Student: The target is a GIY-YIG nuclease family protein from the PVC group of bacteria, possibly just one domain. Its site combines a helical surface, from Glu72 to Leu92, with strand residues His63 to Tyr66 and nearby loops.

The target sequence: MARVSLSESISASDPRPAAYALLSASRQYIYKGACRNLKERLRDHQAGRCPKTRHRRPLELLHFEYCRDYSEALKMETFLKSGQGRKMLKSLLSE

The starting nanobody, numbered sequentially rather than by an antibody scheme: DVQLVESGGGLVQPGGSLRLSCAASESIDRISSIAWYRQGPGEQRELVAVITSTGYTFYADSVKGRFTISRDNAKNMVYLLMSNLRPEDTAVYYCNRLAGDPWGQGTQVTVSS

A model of the two together, with the target as the first chain:
């Protein structure tokens, strides 16, 4: 069974704003957020500096979208939190 | 940044097939998700299909099993193959980055009744 390839690794330095989804260790919780710098924001989550995800670690990056600016990242975050966005994110888990 | 241009629309009979194309002005291998949307007469724009940079696909229930989204990163192209078309599929079709702005002109698909 092939897993999703992450050819765009989080280790790649890119200063663009982003919207993203993190999968909890239990695989029962998906956190959605937006940020001005994805790499730094993911480091905050992994270090336990984000209260909403602290007790859900370890976290896995399920999905992300680089955006032109922070306003676009906020719109994308709203989509990820919508019914259609949630449905799309859930489908990434099950196929 | 990246500009996306839709083409391939036209008039088809019910049950027919059509392939839409979305040409990117630059490489799309590092772009996250590309999506097709559609807007029918007097309706709100709705998401039709998504393809991620890793090749994963998602479809709206109304088109699942009939439409196929694909991408060719070498050609900077995203395609929507539409099969078994119905009059309800009549709409202007747009491609864009998922939840992105601004919208292009779109390409008209008309399925005659």
């Amino acid at each position: 069974m092939a897993r999703v390839s992450l050819s765009e690794s989080i280790s790649a330095s890119d200063p663009r704003p982003a919207a993203y989804a993190l999968l909890s260790a239990s695989r029962q919780y998906i956190y959605k957020g937006a940020c001005r710098n994805l790499k730094e924001r993911l480091r905050d989550h992994q270090a336990g500096r984000c209260p909403k995800t602290r007790h859900r670690r370890p976290l896995e990056l399920l999905h992300f979208e680089y955006c032109r600016d922070y306003s676009e990242a906020l719109k994308m975050e709203t989509f990820l939190k919508s019914g259609q966005g949630r449905k799309m994110l859930k489908s990434l888990l099950s196929e | 940044d990246v500009q996306l241009v839709e083409s391939g629309g036209g008039l088809v009979q019910p049950g027919g097939s059509l392939r839409l194309s979305c040409a990117a002005s630059e490489s799309i291998d590092r772009i996250s998700s590309i999506a097709w949307y559609r807007q029918g007469p007097g309706e709100q724009r709705e998401l039709v299909a998504v393809i991620t940079s890793t090749g994963y696909t998602f479809y709206a229930d109304s088109v699942k099993g009939r439409f196929t989204i694909s991408r060719d990163n070498a050609k900077n192209m995203v395609y929507l193959l539409m099969s078994n078309l119905r009059p309800e599929d009549t709409a202007v079709y747009y491609c864009n980055r998922l939840a992105g702005d601004p919208w292009g002109q779109g390409t008209q698909v008309t399925v005659s009744s």

Tutor: Every structure and binding outcome here is computed, not measured.

Student: How would binding shift if the binder took on Ser33Gln, in CDR1?

Tutor: It would probably weaken sharply. Ser33 hydrogen-bonds to target Glu65 through both backbone and side chain. Glutamine yields no reliable pose, perhaps because it is too long for that spacing.

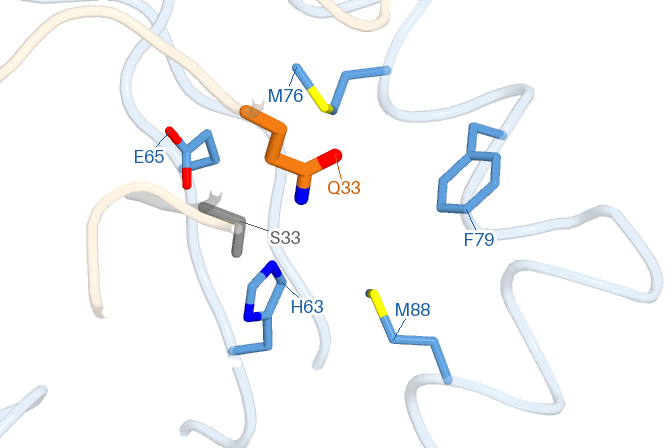
Ser33Gln near target His63 and Glu65, with the old side chain gray, the new orange and target residues blue. Dashes in these pictures mark polar contacts in a single prediction; the description keeps to bonds found in a majority of the models.

Student: Does Ser33Gln/Ala99Val weaken or strengthen binding?

Tutor: It weakens predicted binding greatly, leaving the pose uncertain. Ala99, in CDR3, rests on target Met76 and Phe79, but Ser33Gln is damaging alone, so valine's effect is unknown.

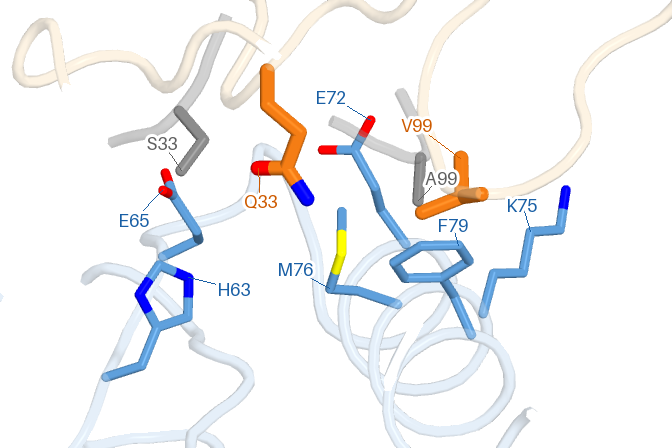
Ser33Gln/Ala99Val near target Glu65, Met76 and Phe79.

Student: Is binding lost with Ile31His/Arg97Val?

Tutor: Predicted binding declines, and no dependable pose emerges. Ile31 has no steady contact, whereas CDR3's Arg97 forms a salt bridge with target Glu72. Valine cannot, which may explain the decline.

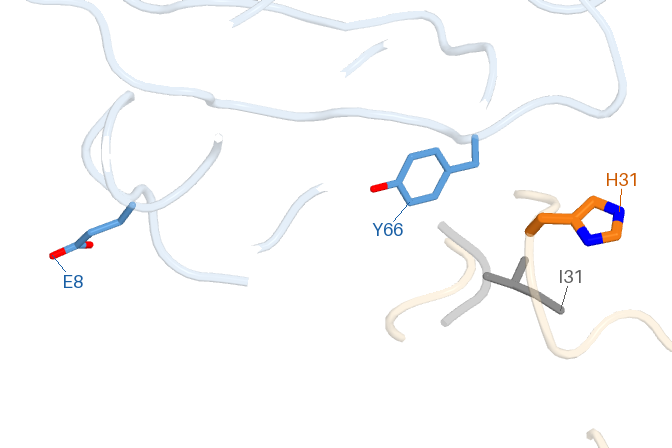
Ile31His near target Glu8 and Tyr66.

Student: Does Leu98Thr leave affinity intact?

Tutor: No, predicted affinity drops steeply. Leu98 nestles against target Met76, Phe79 and Met88. Shorter, polar threonine presumably covers this hydrophobic patch poorly, and the complex cannot be placed confidently.

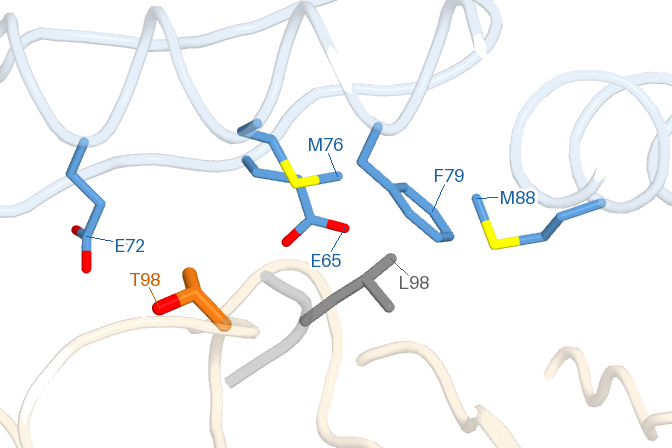
Leu98Thr laid onto the earlier pose, near target Met76, Phe79 and Met88.

Student: Does Thr54Ile/Phe58Gln, in CDR2, reduce the binder's hold?

Tutor: Yes, the modelled hold is much reduced, with no clear pose. Thr54 only grazes target Leu6, while Phe58 lies against target Lys87 and Met88. Losing that ring is the likelier cause, though neither change is isolated.

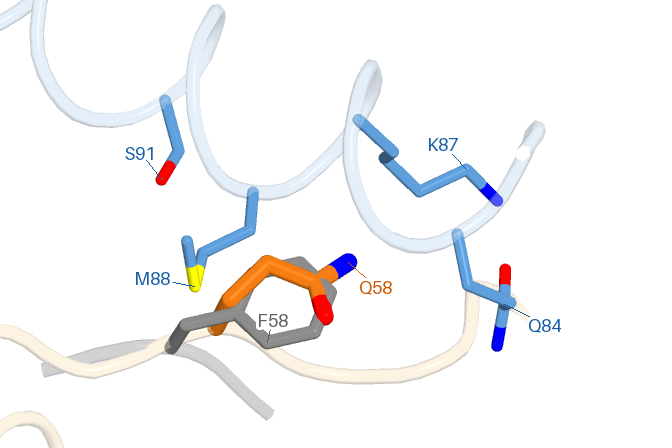
Phe58Gln near target Lys87 and Met88.

Student: Is it true that Thr52Ile/Thr54Ile binds more poorly than the running best?

Tutor: Yes, far more poorly in the prediction, without a trustworthy pose. These threonines merely brush target His63 and Leu6, so the contacts don't explain it.

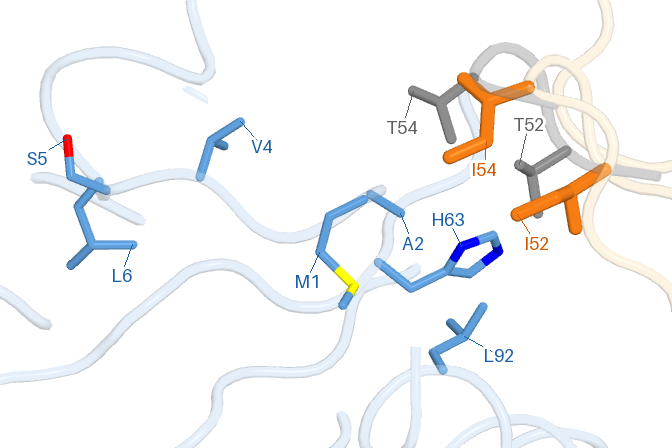
Thr52Ile/Thr54Ile near target Leu6 and His63.

Student: How would binding shift with Tyr56His/Phe58Tyr?

Tutor: It would probably strengthen, making this the running best. His56 keeps a hydrogen bond to target Ser91 and packing against Ser91 and Leu92, but loses tyrosine's contacts with Glu95 and the Ser91 backbone. Tyr58 still covers target Lys87 and Met88, and binder Asp1 now meets target Arg68. Neither change can be credited alone.

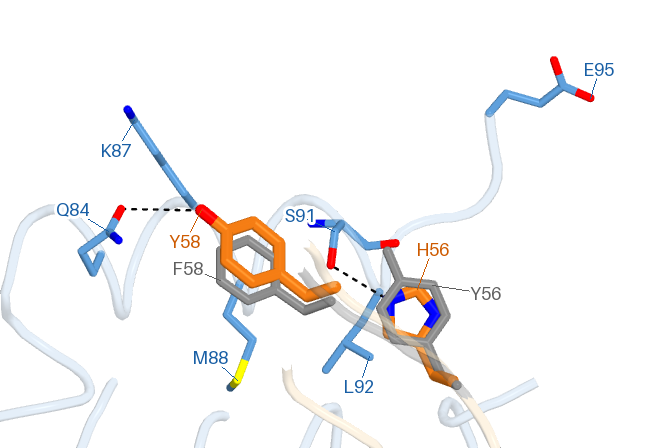
Tyr56His/Phe58Tyr near target Lys87, Met88, Ser91 and Leu92.

Student: Does Ser32Val/Leu98Gly weaken or strengthen binding?

Tutor: It is predicted to weaken it greatly, with no settled pose. Valine lacks a hydroxyl for Ser32's hydrogen bond to the target's Phe64 backbone, and glycine removes Leu98's hydrophobic packing. Either could be responsible.

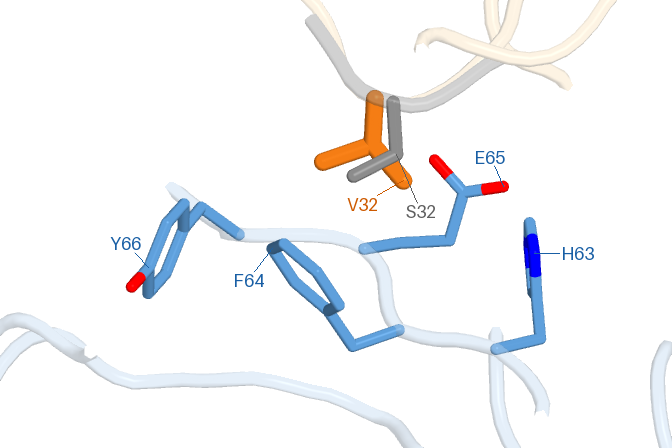
Ser32Val laid onto the earlier pose, near target Phe64 and Glu65.

Student: Is binding lost with Ser32Arg/Ser33Gly?

Tutor: Yes, expected binding falls sharply, and the pose is unresolved. Both serines hydrogen-bond to the target strand, at Phe64 and Glu65. Arginine may crowd it, while glycine gives up a bonding hydroxyl.

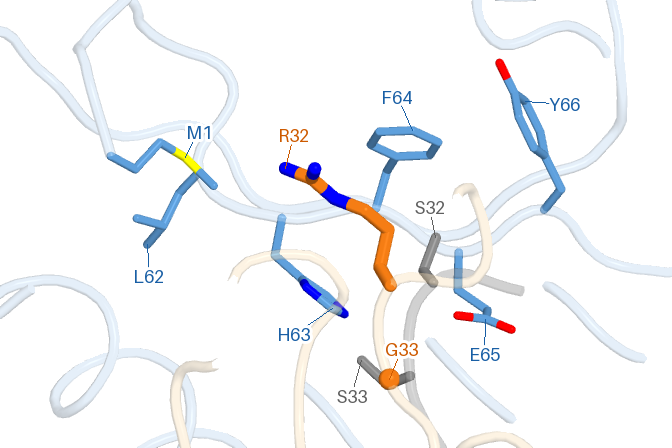
Ser32Arg/Ser33Gly near target Phe64 and Glu65.

Student: Does Tyr58Ser leave affinity intact?

Tutor: No, computed affinity drops. Serine still touches target Met88 but not Lys87, and binder His56 trades target Ser91 for Glu95. The ring's breadth seems to matter.

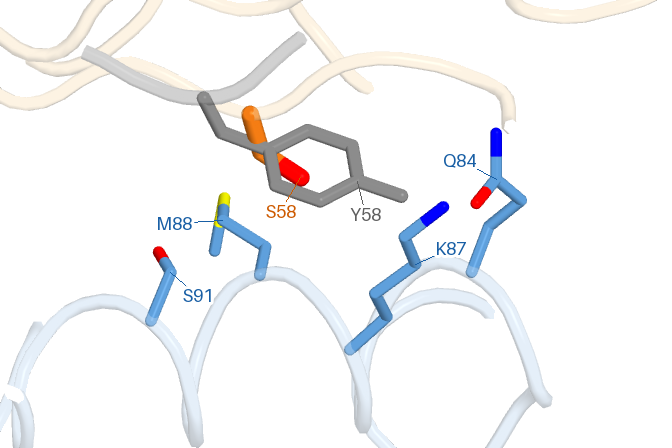
Tyr58Ser near target Lys87, Met88 and Ser91.

Student: Does Ser33Asn reduce the hold?

Tutor: Yes, the predicted hold is greatly reduced, with no convincing pose. Even this shorter amide apparently cannot replace serine's compact hydroxyl beside target Glu65.

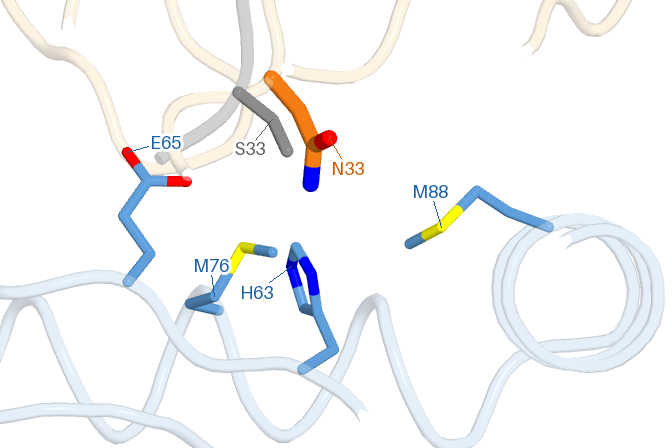
Ser33Asn near target His63 and Glu65.

Student: Does Arg97Leu bind more poorly than the running best?

Tutor: Yes, by prediction. Leucine makes no steady contact, and binder Ala99 leaves target Phe79. Arginine's salt bridge to target Glu72 seems to outweigh any repulsion from target Arg68.

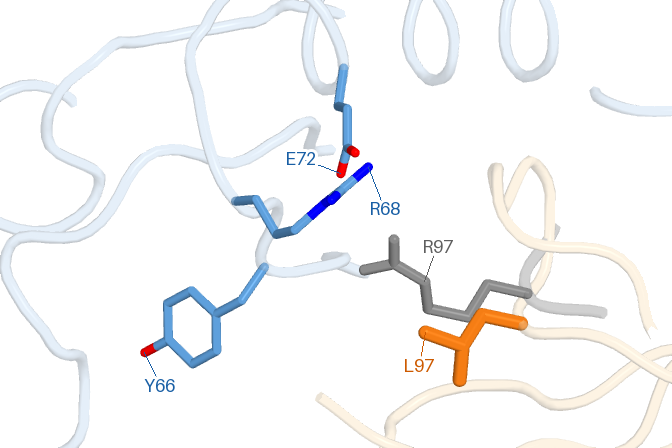
Arg97Leu near target Arg68 and Glu72.

Student: How would binding shift with His56Phe?

Tutor: It would likely weaken. Phenylalanine touches target Met1 and Leu92 but loses the hydrogen bond to Ser91, which histidine and tyrosine both make. That suggests the ring needs a polar group. Binder Ala99 also loses target Phe79.

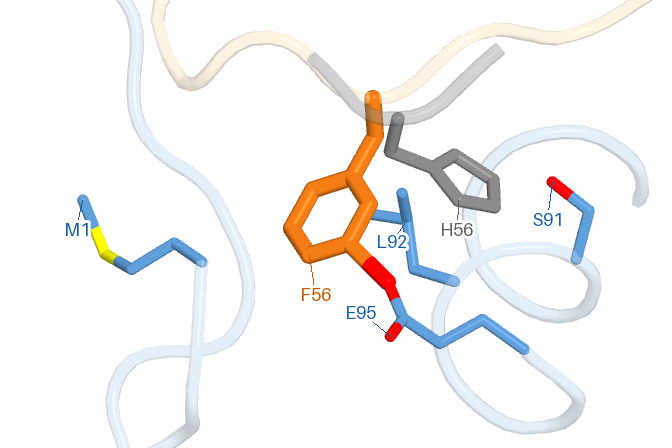
His56Phe near target Met1, Ser91 and Leu92.

Student: Does Arg30Asn/Ala99Tyr weaken or strengthen binding?

Tutor: It strengthens predicted binding, and both changes carry forward. Asn30 makes no steady contact but removes a positive charge near target Arg16. Tyr99 adds target Lys75 to alanine's Met76 and Phe79. Relieved repulsion and broader packing may both help. Framework Leu47 exchanges target Phe79 for a backbone hydrogen bond to Gln84.

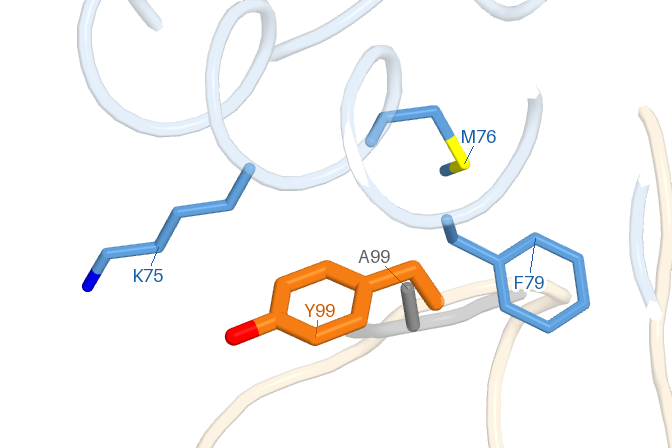
Ala99Tyr near target Lys75, Met76 and Phe79.

Student: Is binding lost with Leu98Val/Tyr99Asp?

Tutor: Yes, modelled binding declines steeply. The pose shifts, Val98 keeps target Met76 and Phe79 but loses Glu65 and Met88, and Asp99 only skims target Lys75, Thr78 and Phe79. Shorter side chains, one charged, probably suit this greasy surface poorly.

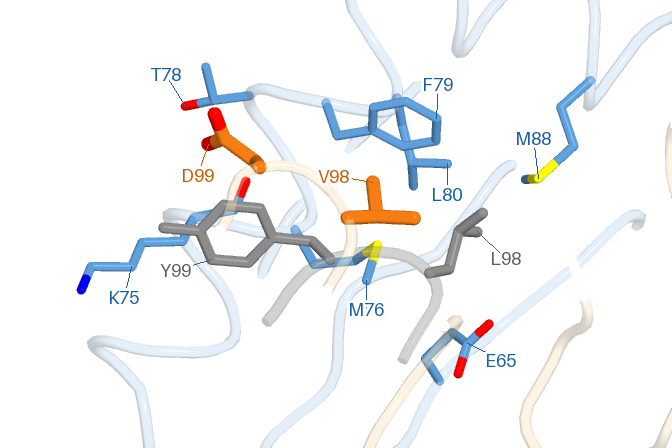
Leu98Val/Tyr99Asp near target Lys75, Met76, Phe79 and Met88.

Student: Does Tyr58Thr/Arg97Leu leave affinity intact?

Tutor: No, predicted affinity plunges, and no credible pose remains. The ring over target Lys87 and Met88 goes, along with the salt bridge to Glu72, and the losses plausibly compound.

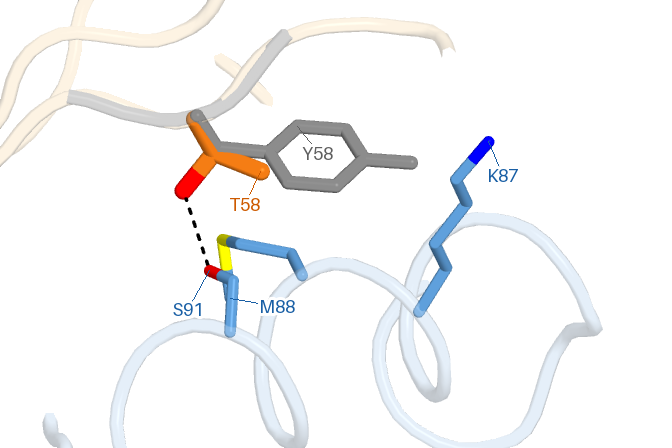
Tyr58Thr near target Lys87, Met88 and Ser91.

Student: Does Ser32Asn reduce the hold?

Tutor: No, the computed hold becomes firmer, and this becomes the running best. By now Ser32 only rests against target Glu65. Asparagine keeps that contact and restores the hydrogen bond to the Phe64 backbone, probably through its slightly longer reach.

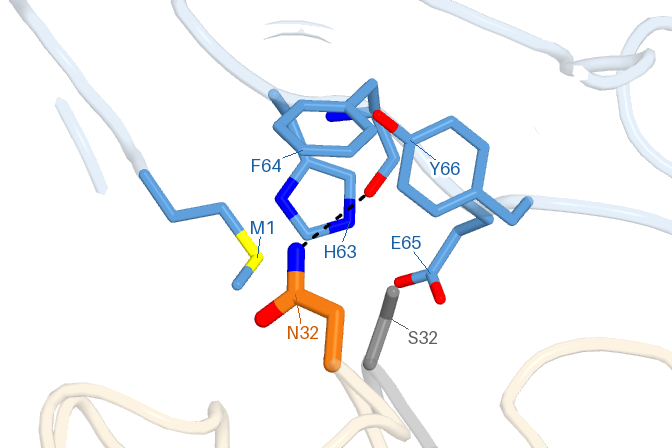
Ser32Asn near target Phe64 and Glu65.

Student: Does Asn32Tyr/Thr57Ser bind more poorly than the running best?

Tutor: Yes, it is expected to bind far more poorly. Tyr32 loses the bond to target Phe64 and hardly reaches Glu65. Ser57 grazes target Ser91 and Glu95, where threonine had no steady contact. The bulky ring is the likelier cause, though not isolated.

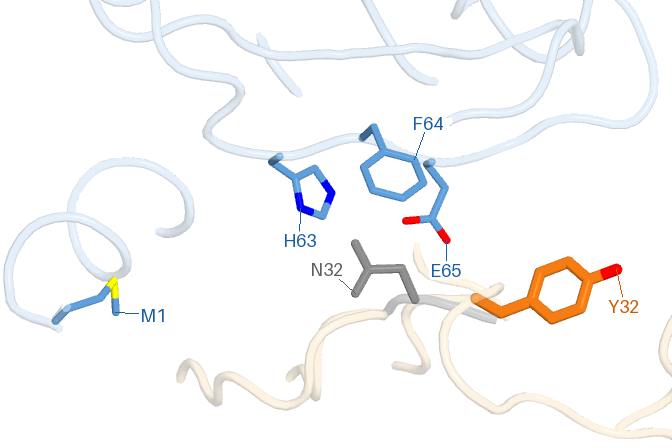
Asn32Tyr near target Phe64 and Glu65.

Student: How would binding shift with Tyr58Arg?

Tutor: It would likely weaken greatly. Tyrosine covers target Lys87, Met88 and Ser91, whereas arginine meets Leu92 in a shifted pose, perhaps repelled by Lys87. Binder Val50 loses target Met88, and binder His56 loses Leu92 and Glu95.

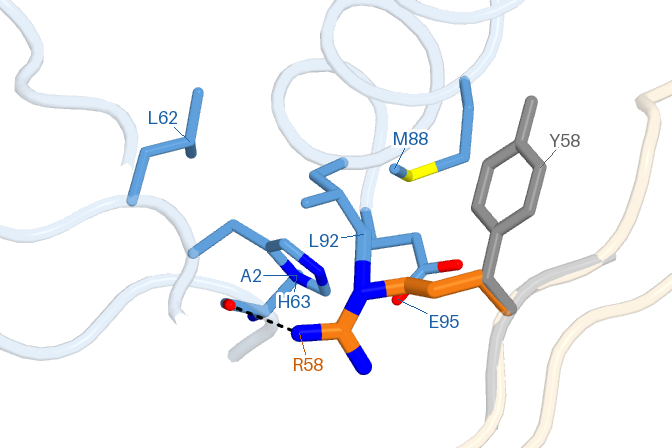
Tyr58Arg, with the old binder laid onto the new pose, near target Met88 and Leu92.

Student: Which design is best overall?

Tutor: The one carrying Arg30Asn/Ser32Asn/Tyr56His/Phe58Tyr/Ala99Tyr. It is predicted to bind far better than the start, with moderate confidence in its interface.

Its sequence: DVQLVESGGGLVQPGGSLRLSCAASESIDNINSIAWYRQGPGEQRELVAVITSTGHTYYADSVKGRFTISRDNAKNMVYLLMSNLRPEDTAVYYCNRLYGDPWGQGTQVTVSS

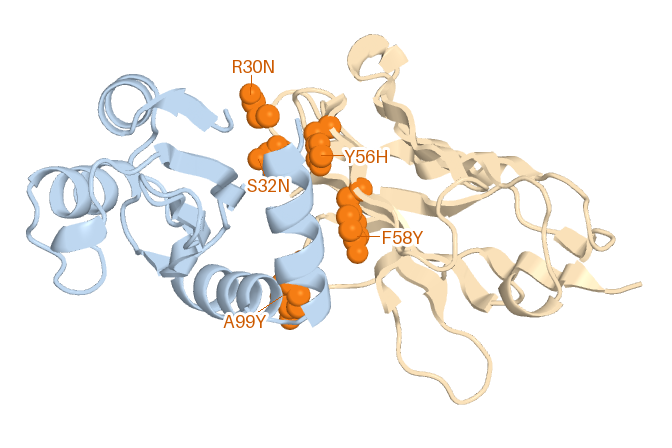
The final complex, with the target pale blue, the binder pale orange and changed side chains as orange spheres.

Student: What does this target want from a binder?

Tutor: The predictions favor compact hydrogen-bonding residues along the target strand: binder Asn32 for the Phe64 backbone and Ser33 for Glu65. On the target's helices, they favor binder Leu98 against Met76, Phe79 and Met88, a polar ring at 56 for Ser91, an aromatic ring at 58 over Lys87 and Met88, and Arg97 paired with Glu72. Tyr99 and Asn30 are favored as a pair, their separate effects unknown.

They disfavor enlarging Ser33, shortening Leu98, making 56 or 97 purely hydrophobic, and putting small or positive residues at 58. Bulk at 32, aspartate at 99 and isoleucines at 52 and 54 also look unfavorable, though each appears only alongside another change.